# Nanobody mutations against Sheeppox virus thymidine kinase

Target, Sheeppox virus thymidine kinase: MDYGYIHLIIGPMFSGKSTELIRIVKRYQIAQYKCCVVKYLKDIRYGNSVYTHDNNHVSAISTTLLYDVVDKIMNFDIIGIDEGQFFKDIVSFSENMANMGKIIIIAALDSTFQRKEFNDILKLIPLSEKVTKLNAVCMECYKDAAFSKRITKEKEIELIGGKEKYKSVCRKCYFLE

Starting nanobody, numbered sequentially along the chain: EVQLVESGGRLVRTGGSLRLSCAASGSLDRYNVMGWFRQAPGKEREVVALIFLGTSIDWHADFVKGRFTISRDNAKNTVYLQMNSLKPEDTAVYYCAARLRGSRQWYWGQGTQVTVSS

Modelled complex:
């Protein structure tokens, strides 16, 4: 590959962003590229072990800062980044790695539970060759859901959790009590 | 055509300091990243420090943080590695490496030997 690029996969929680990330990475693996996935170290929903999916293995690296693992990723052609919204260095890292000829595939929340931009993720859009926005299924009405709604009272923007703390909702259901 | 010429490697005592230089062919703006790797006898080549030239971000491996500092001089088309508080474990051939913008290929210098005595 002569040039790198950035593919940004965005959408609400439960929209299948991580599944889409792995699907793309596995295609590159079949094509004999060296692939890895970086996950956020404090994301305990899936444990801190090697990232695996349906008895298929992709090399996994856990960190809180992407630049902390530069030495580990230098030999990989395809870098998947899961939960991209939690890495404060996501923009500069992704741009630098793509300029080095790597393919960077990022799964991230584009918006917070308040429907505001999630950290620097939107800054990746003008730097990306491809942006895919996925919908979830609305947990109230079962139509397409573009939004994450927090169902607990914590105020933190960066609150890791699953269905106990969040639901995917459409526009109408976002505003229902 | 990429040419990288390292200089400055020598024998130093534990606790000493040394500065390595890497003169690059052409302007440094030809490159998206430059840096230093090292290879000790019987070991794999490992990355020591990098400068991401497009963003001026410096990165240093954990085993050299606080001791080594990468820097550049655009006027001289040169990248440096300042090595302080040297340890016997730092003994290796040190290689300058660079990547051209839009290329995946690393270009390498000939290497310069650094030996740290007890």
């Amino acid at each position: 590959m002569d040039y790198g690029y950035i593919h940004l996969i965005i959408g609400p929680m439960f929209s299948g962003k991580s599944t889409e990330l792995i699907r793309i990475v596995k295609r590159y693996q079949i094509a004999q590229y060296k692939c890895c996935v970086v996950k956020y170290l404090k994301d305990i929903r899936y444990g801190n072990s090697v990232y695996t999916h349906d008895n298929n293995h992709v090399s996994a690296i856990s960190t809180t800062l992407l630049y902390d693992v530069v030495d580990k990723i230098m030999n990989f052609d395809i870098i998947g980044i899961d939960e991209g919204q939690f890495f404060k260095d996501i923009v500069s890292f992704s741009e630098n790695m793509a300029n080095m000829g790597k393919i960077i595939i990022i799964a991230a929340l584009d918006s917070t539970f308040q429907r505001k931009e999630f950290n620097d993720i939107l800054k990746l859009i003008p730097l990306s060759e491809k942006v895919t926005k996925l919908n979830a299924v609305c947990m109230e009405c079962y139509k397409d859901a573009a939004f994450s709604k927090r169902i607990t009272k914590e105020k933190e923007i960066e609150l890791i959790g699953g269905k106990e703390k969040y639901k995917s909702v459409c526009r109408k259901c976002y505003f229902l009590e | 055509e990429v040419q990288l010429v390292e200089s400055g490697g020598r024998l130093v005592r534990t606790g000493g300091s040394l500065r390595l230089s890497c003169a690059a062919s052409g302007s440094l703006d030809r490159y998206n990243v430059m840096g230093w790797f090292r290879q000790a006898p019987g070991k794999e080549r490992e990355v020591v420090a990098l400068i991401f030239l497009g963003t001026s971000i410096d990165w240093h491996a954990d085993f050299v943080k606080g001791r080594f500092t990468i820097s550049r001089d655009n006027a001289k088309n040169t990248v440096y590695l300042q090595m302080n508080s040297l340890k016997p474990e730092d003994t290796a051939v040190y290689y300058c490496a660079a990547r051209l913008r839009g290329s995946r290929q690393w270009y390498w210098g000939q290497g310069t030997q650094v030996t740290v005595s007890s």

All structures and outcomes here are computed predictions, not laboratory measurements.

## Mutant 1

Will L50S and W59Y let the binder engage the target more strongly?

Prediction: No, far less strongly, so the starting design remains the parent sequence. Binder Trp59 lies against target Tyr67, Val70 and Asp71 and hydrogen-bonds to the Tyr67 backbone, while binder Leu50 grazes target Val70 and Met74. The mutant cannot be placed reliably. Lost hydrophobic bulk at either position is a plausible cause.

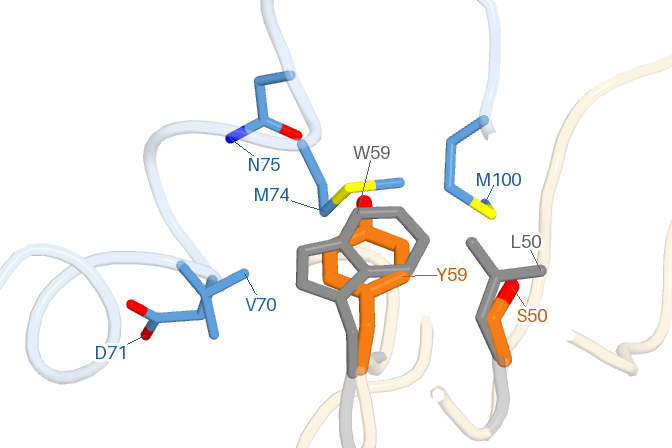
W59Y and L50S near target Val70, Asp71 and Met74, with the old binder overlaid on the new pose (old side chains gray, new ones orange, target residues blue). Each close-up shows one of several predicted models, with close polar atoms joined by dashes; the text goes by what most predictions agree on, which may be fewer bonds.

## Mutant 2

Is binding increased, decreased or unchanged by I57V and D58T?

Prediction: Probably decreased, and the parent sequence stays. Binder Val57 still reaches target Tyr67, and position 58 makes no lasting contact either way. Despite gains elsewhere, binder Phe52 loses target Asn96 and Met100, and binder Thr55 loses its hydrogen bond to Asn96, which may explain a decline.

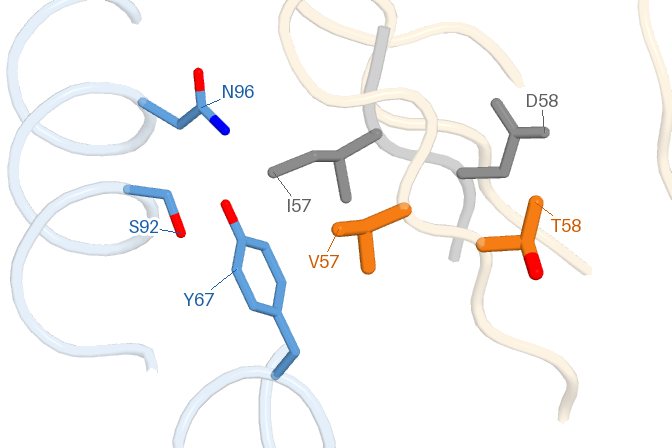
I57V and D58T, with target Tyr67, Ser92 and Asn96.

## Mutant 3

With G54V, R99I and G102L, would the binder hold the target more firmly?

Prediction: Yes, more firmly, and this becomes the parent sequence. Binder Ile99 keeps arginine's contact with target Met100, giving up a backbone hydrogen bond but removing a positive charge near target Lys102. Relief of that repulsion may help, though no mutation is tested alone. Binder Val54 only brushes target Asn99, and binder Leu102 has no stable partner.

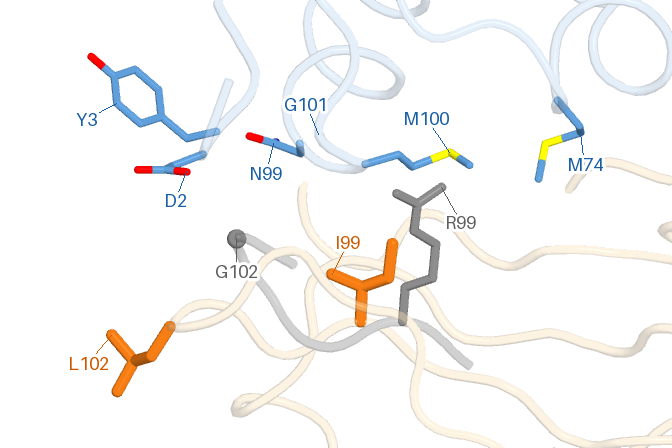
R99I and G102L, with target Tyr3, Asn99 and Met100.

## Mutant 4

Do N32Y, I57S and W59L raise binding?

Prediction: They don't; they lower it sharply and are dropped. Binder Tyr32 hydrogen-bonds to target Asn96 and Asn99, but binder Ser57 lets go of target Tyr67. Binder Leu59 loses tryptophan's hold on target Tyr67, Val70 and Asp71, and the pose shifts. Leucine has neither a broad ring nor a side-chain hydrogen-bond donor, so this result, like mutant 1, suggests that Trp59 matters.

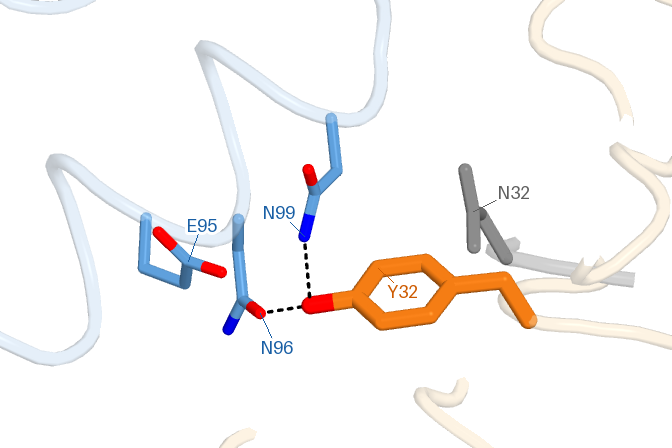
N32Y, with target Glu95, Asn96 and Asn99.

## Mutant 5

What is the binding outcome of N32G, T55E and Q105R?

Prediction: No meaningful shift, so the parent sequence stands. Binder Gly32 gives up target Asn99, while the longer binder Glu55 stretches along target Ser92, Glu95 and Asn96. The loss and gain may cancel. Binder position 105 has no regular contact before or after.

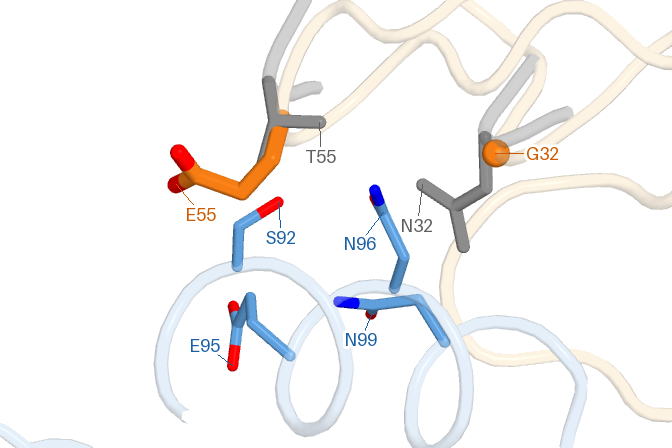
T55E and N32G, with target Ser92, Glu95, Asn96 and Asn99.

## Mutant 6

Could L53A, I57V and W106F boost affinity for the target?

Prediction: No, they reduce it and are not kept. Binder Val57 and Phe106 retain target Tyr67 and Met100 respectively, and binder position 53 stays unengaged. The cost may be indirect: as in mutant 2, which shares I57V, binder Thr55 loses its hydrogen bond to target Asn96 and binder Phe52 leaves target Met100.

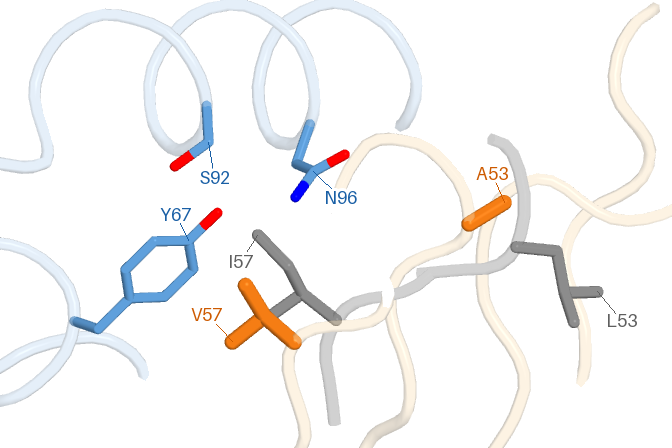
I57V and L53A, with target Tyr67, Ser92 and Asn96.

## Mutant 7

Will V33L, R104W and W106V make the binder engage more strongly?

Prediction: No, about as strongly, leaving the parent sequence in place. The binder adopts a different pose, in which its residues 33 and 106 leave target Met100. Binder position 104 moves from target Asp2, Tyr3 and Gly101 to Met74, Met100 and Lys102, where the large tryptophan ring may compensate by covering the methionines.

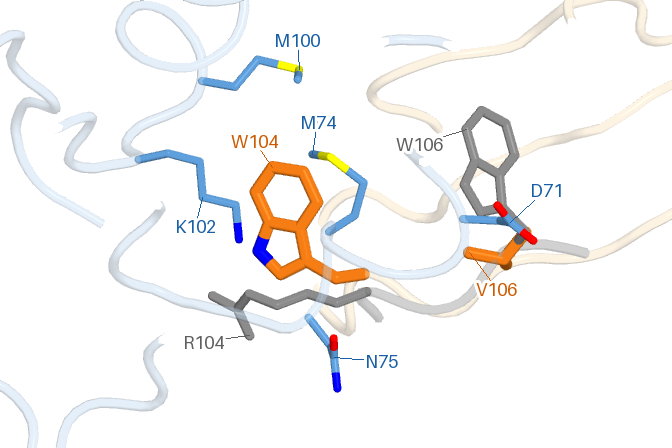
R104W and W106V near target Asp71, Met74 and Met100, with the old binder overlaid on the new pose.

## Mutant 8

Do N32S, T55D and I57V leave binding increased, decreased or unchanged?

Prediction: Increased, and all are carried forward. Binder Asp55 hydrogen-bonds to target Ser92 as well as Asn96, where threonine bonds only to Asn96. Binder Ser32 and Val57 preserve the contacts with target Asn99 and Tyr67 respectively. A carboxylate accepts hydrogen bonds well, which may explain the gain, although its effect is not isolated.

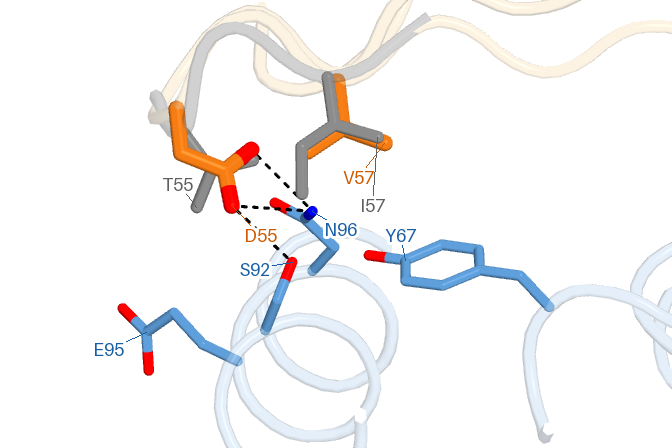
I57V and T55D, with target Tyr67, Ser92 and Asn96.

## Mutant 9

Would the binder hold on more firmly with F52W, L102S and W106F?

Prediction: No, about as firmly as before, so the parent sequence is unchanged. Binder Trp52 keeps phenylalanine's contacts with target Tyr67, Asn96, Met97 and Met100 and adds Val70, suggesting room for a larger ring. Binder Phe106 keeps target Met74 but loses Met100, and binder position 102 remains peripheral.

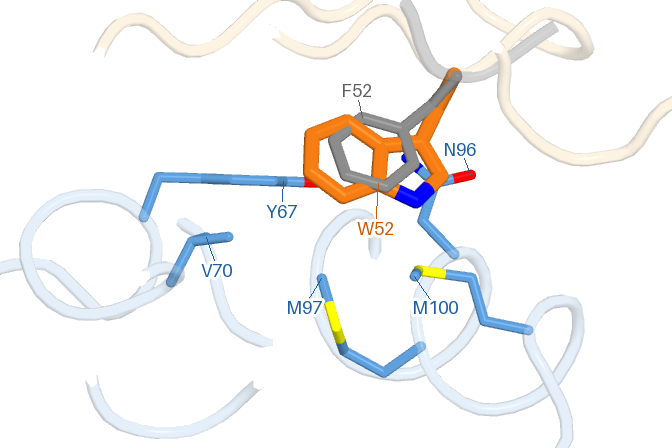
F52W, with target Tyr67, Val70, Asn96, Met97 and Met100.

## Mutant 10

Does combining I99Q and W106F raise binding?

Prediction: It does, giving a new parent sequence. Both binder residues draw back from target Met100, while Phe106 stays against target Met74. Binder Ser32 now meets Met100 but loses its hydrogen bond to target Asn99, against which binder Leu102 settles. These exchanges do not clearly explain the gain.

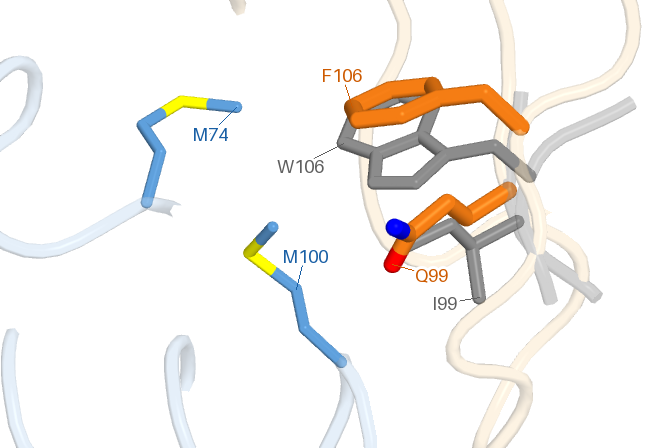
W106F and I99Q, with target Met74 and Met100.

## Mutant 11

What happens to binding with D55G, V57T and S103G?

Prediction: A reduction, so the mutant is set aside. Binder Gly55 loses the hydrogen bonds to target Ser92 and Asn96, while binder Thr57 retains target Tyr67 and position 103 stays marginal. Binder Arg104 also loses its salt bridge to target Asp77. Either polar loss could contribute.

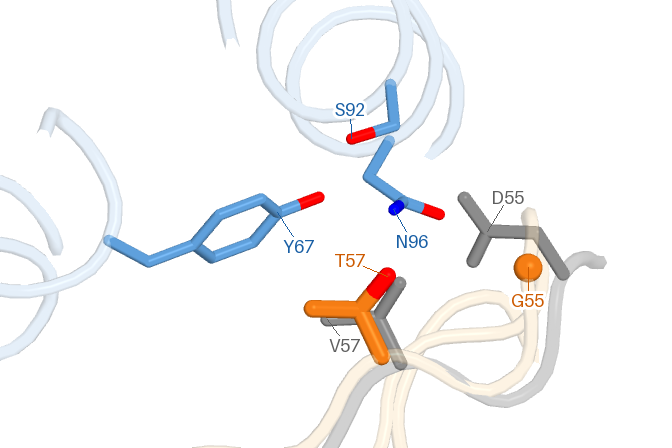
V57T and D55G, with target Tyr67, Ser92 and Asn96.

## Mutant 12

Could D55N, Q99M and R101S boost binding?

Prediction: No, they reduce it, and the parent sequence stays. Binder Asn55 bonds to target Asn96 but no longer to Ser92. Binder Met99 rests against target Met100, and binder position 101 still skims target Asn99. Among other shifts, binder Leu102 loses its packing with Asn99 and binder Arg104 with target Asp77, so the cause may be spread across the interface.

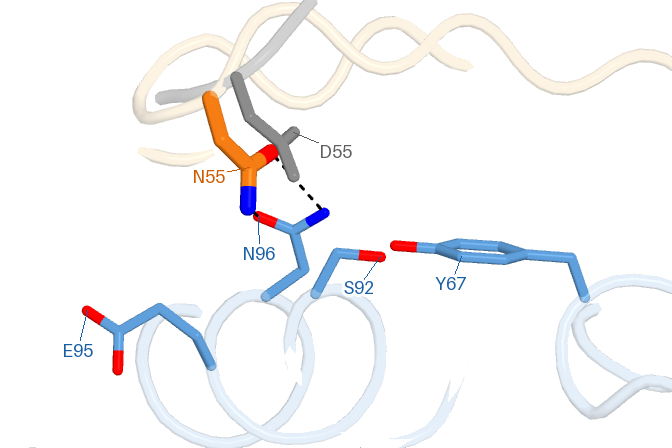
D55N, with target Ser92, Glu95 and Asn96.

## Mutant 13

Will S32L, V57M and R104G let the binder engage more strongly?

Prediction: No, far less strongly, and none is kept. Binder Gly104 loses arginine's salt bridge to target Asp77 and its contacts with Gly101 and Lys102. The pose shifts, with binder position 32 moving from target Asn99 and Met100 to Tyr3, while binder Met57 keeps target Tyr67. Removing the long, charged side chain plausibly contributes to the fall.

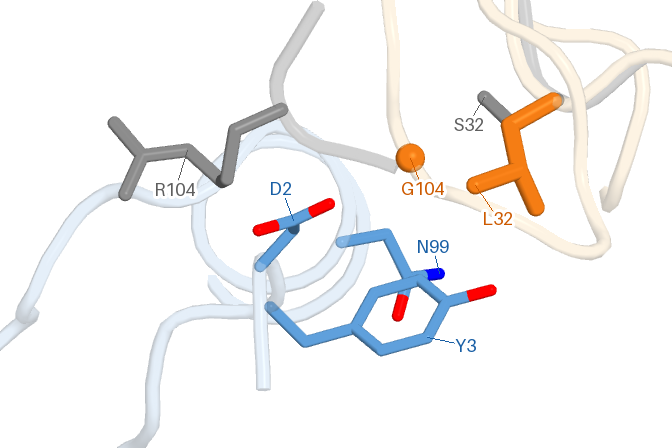
R104G and S32L near target Asp2, Tyr3 and Asn99, with the old binder overlaid on the new pose.

## Mutant 14

Is binding increased, decreased or unchanged with S32N and F52I?

Prediction: Greatly decreased, so the parent sequence remains. No dependable pose emerges for comparing contacts. Earlier parent sequences tolerate Asn32, so suspicion falls on F52I. Branched isoleucine may be unable to fill the aromatic ring's place among target Tyr67, Asn96, Met97 and Met100.

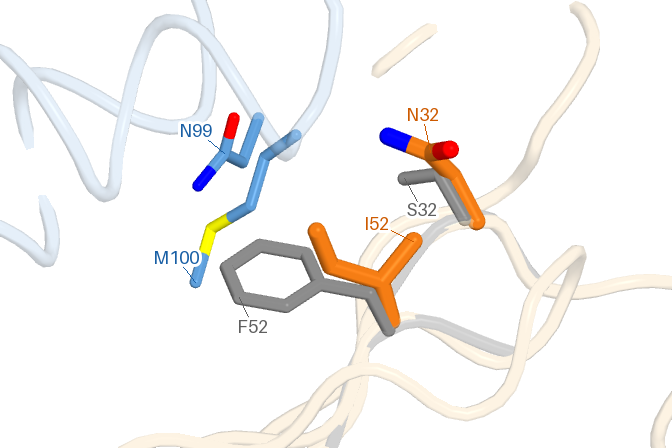
F52I and S32N near target Asn99 and Met100, with the old binder overlaid on the new pose.

## Mutant 15

Given R101L and S103R, would the binder hold the target more firmly?

Prediction: Yes, slightly more firmly, and both join the parent sequence. Binder Leu101 nestles against target Asn99, which arginine only grazes, while binder Arg103 makes only faint contact. Binder Arg104 gains a hydrogen bond to the target Gly101 backbone and no longer sits near target Lys102. A closer fit with less repulsion may account for the small gain.

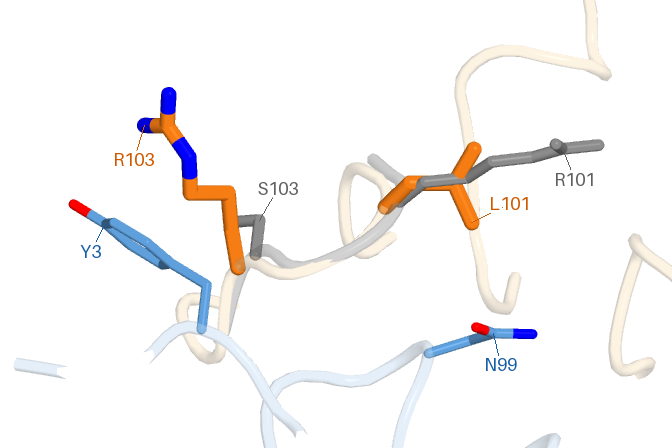
S103R and R101L, with target Tyr3 and Asn99.

## Mutant 16

Do D55G, V57T and R103E raise binding?

Prediction: They don't; binding is flat, and the parent sequence is retained. Binder Gly55 loses target Ser92 and Asn96, but binder Thr57 hydrogen-bonds to Ser92 while keeping target Tyr67. Binder Glu103 approaches the likewise negative target Asp2. Unlike in mutant 11, the Ser92 bond is replaced and the salt bridge to target Asp77 survives, which may explain the milder result.

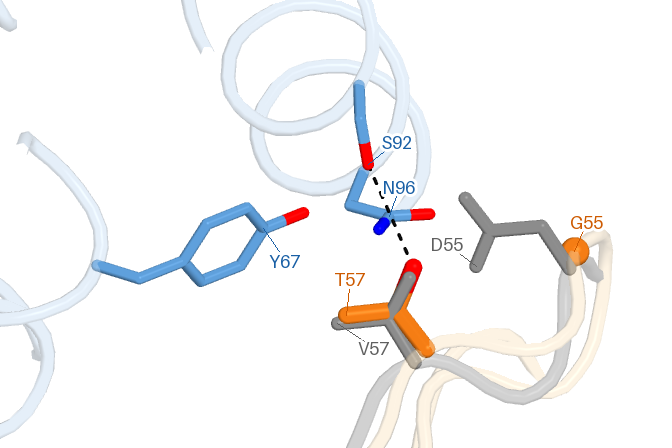
V57T and D55G, with target Tyr67, Ser92 and Asn96.

## What this target wants from a binder

The best design is mutant 15, predicted to bind far better than the start, with a confidently modelled interface. It carries N32S, G54V, T55D, I57V, R99Q, R101L, G102L, S103R and W106F.

Final sequence: EVQLVESGGRLVRTGGSLRLSCAASGSLDRYSVMGWFRQAPGKEREVVALIFLVDSVDWHADFVKGRFTISRDNAKNTVYLQMNSLKPEDTAVYYCAAQLLLRRQFYWGQGTQVTVSS

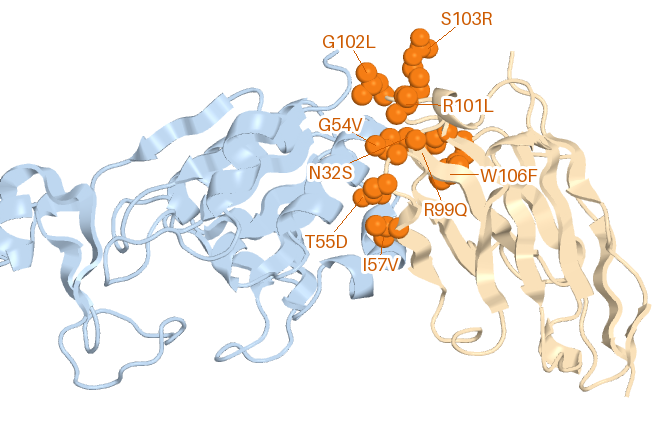
The final complex, with the target pale blue, the binder pale orange and side chains that differ from the start as orange spheres.

The predictions favor an aromatic core in the binder's CDR2: tryptophan at 59 against target Tyr67, Val70 and Asp71, and phenylalanine or tryptophan at 52 against target Tyr67, Met97 and Met100. Hydrophobic binder residues Val33, Phe37, Val47, Val57 and Phe106 add cover over target Met100, Met74 and Tyr67.

Around that core, they favor a small polar residue at binder position 32, aspartate at 55 for target Ser92 and Asn96, and arginine at 104 for target Asp77. In CDR3 they also favor an uncharged residue at 99 and leucines at 101 and 102 beside target Asn99.

The changes to avoid are those seen in the largest predicted losses, especially replacing binder Trp59, removing the ring at 52 and cutting Arg104 back to glycine. Because every mutant combines mutations, these preferences for single positions remain inferences.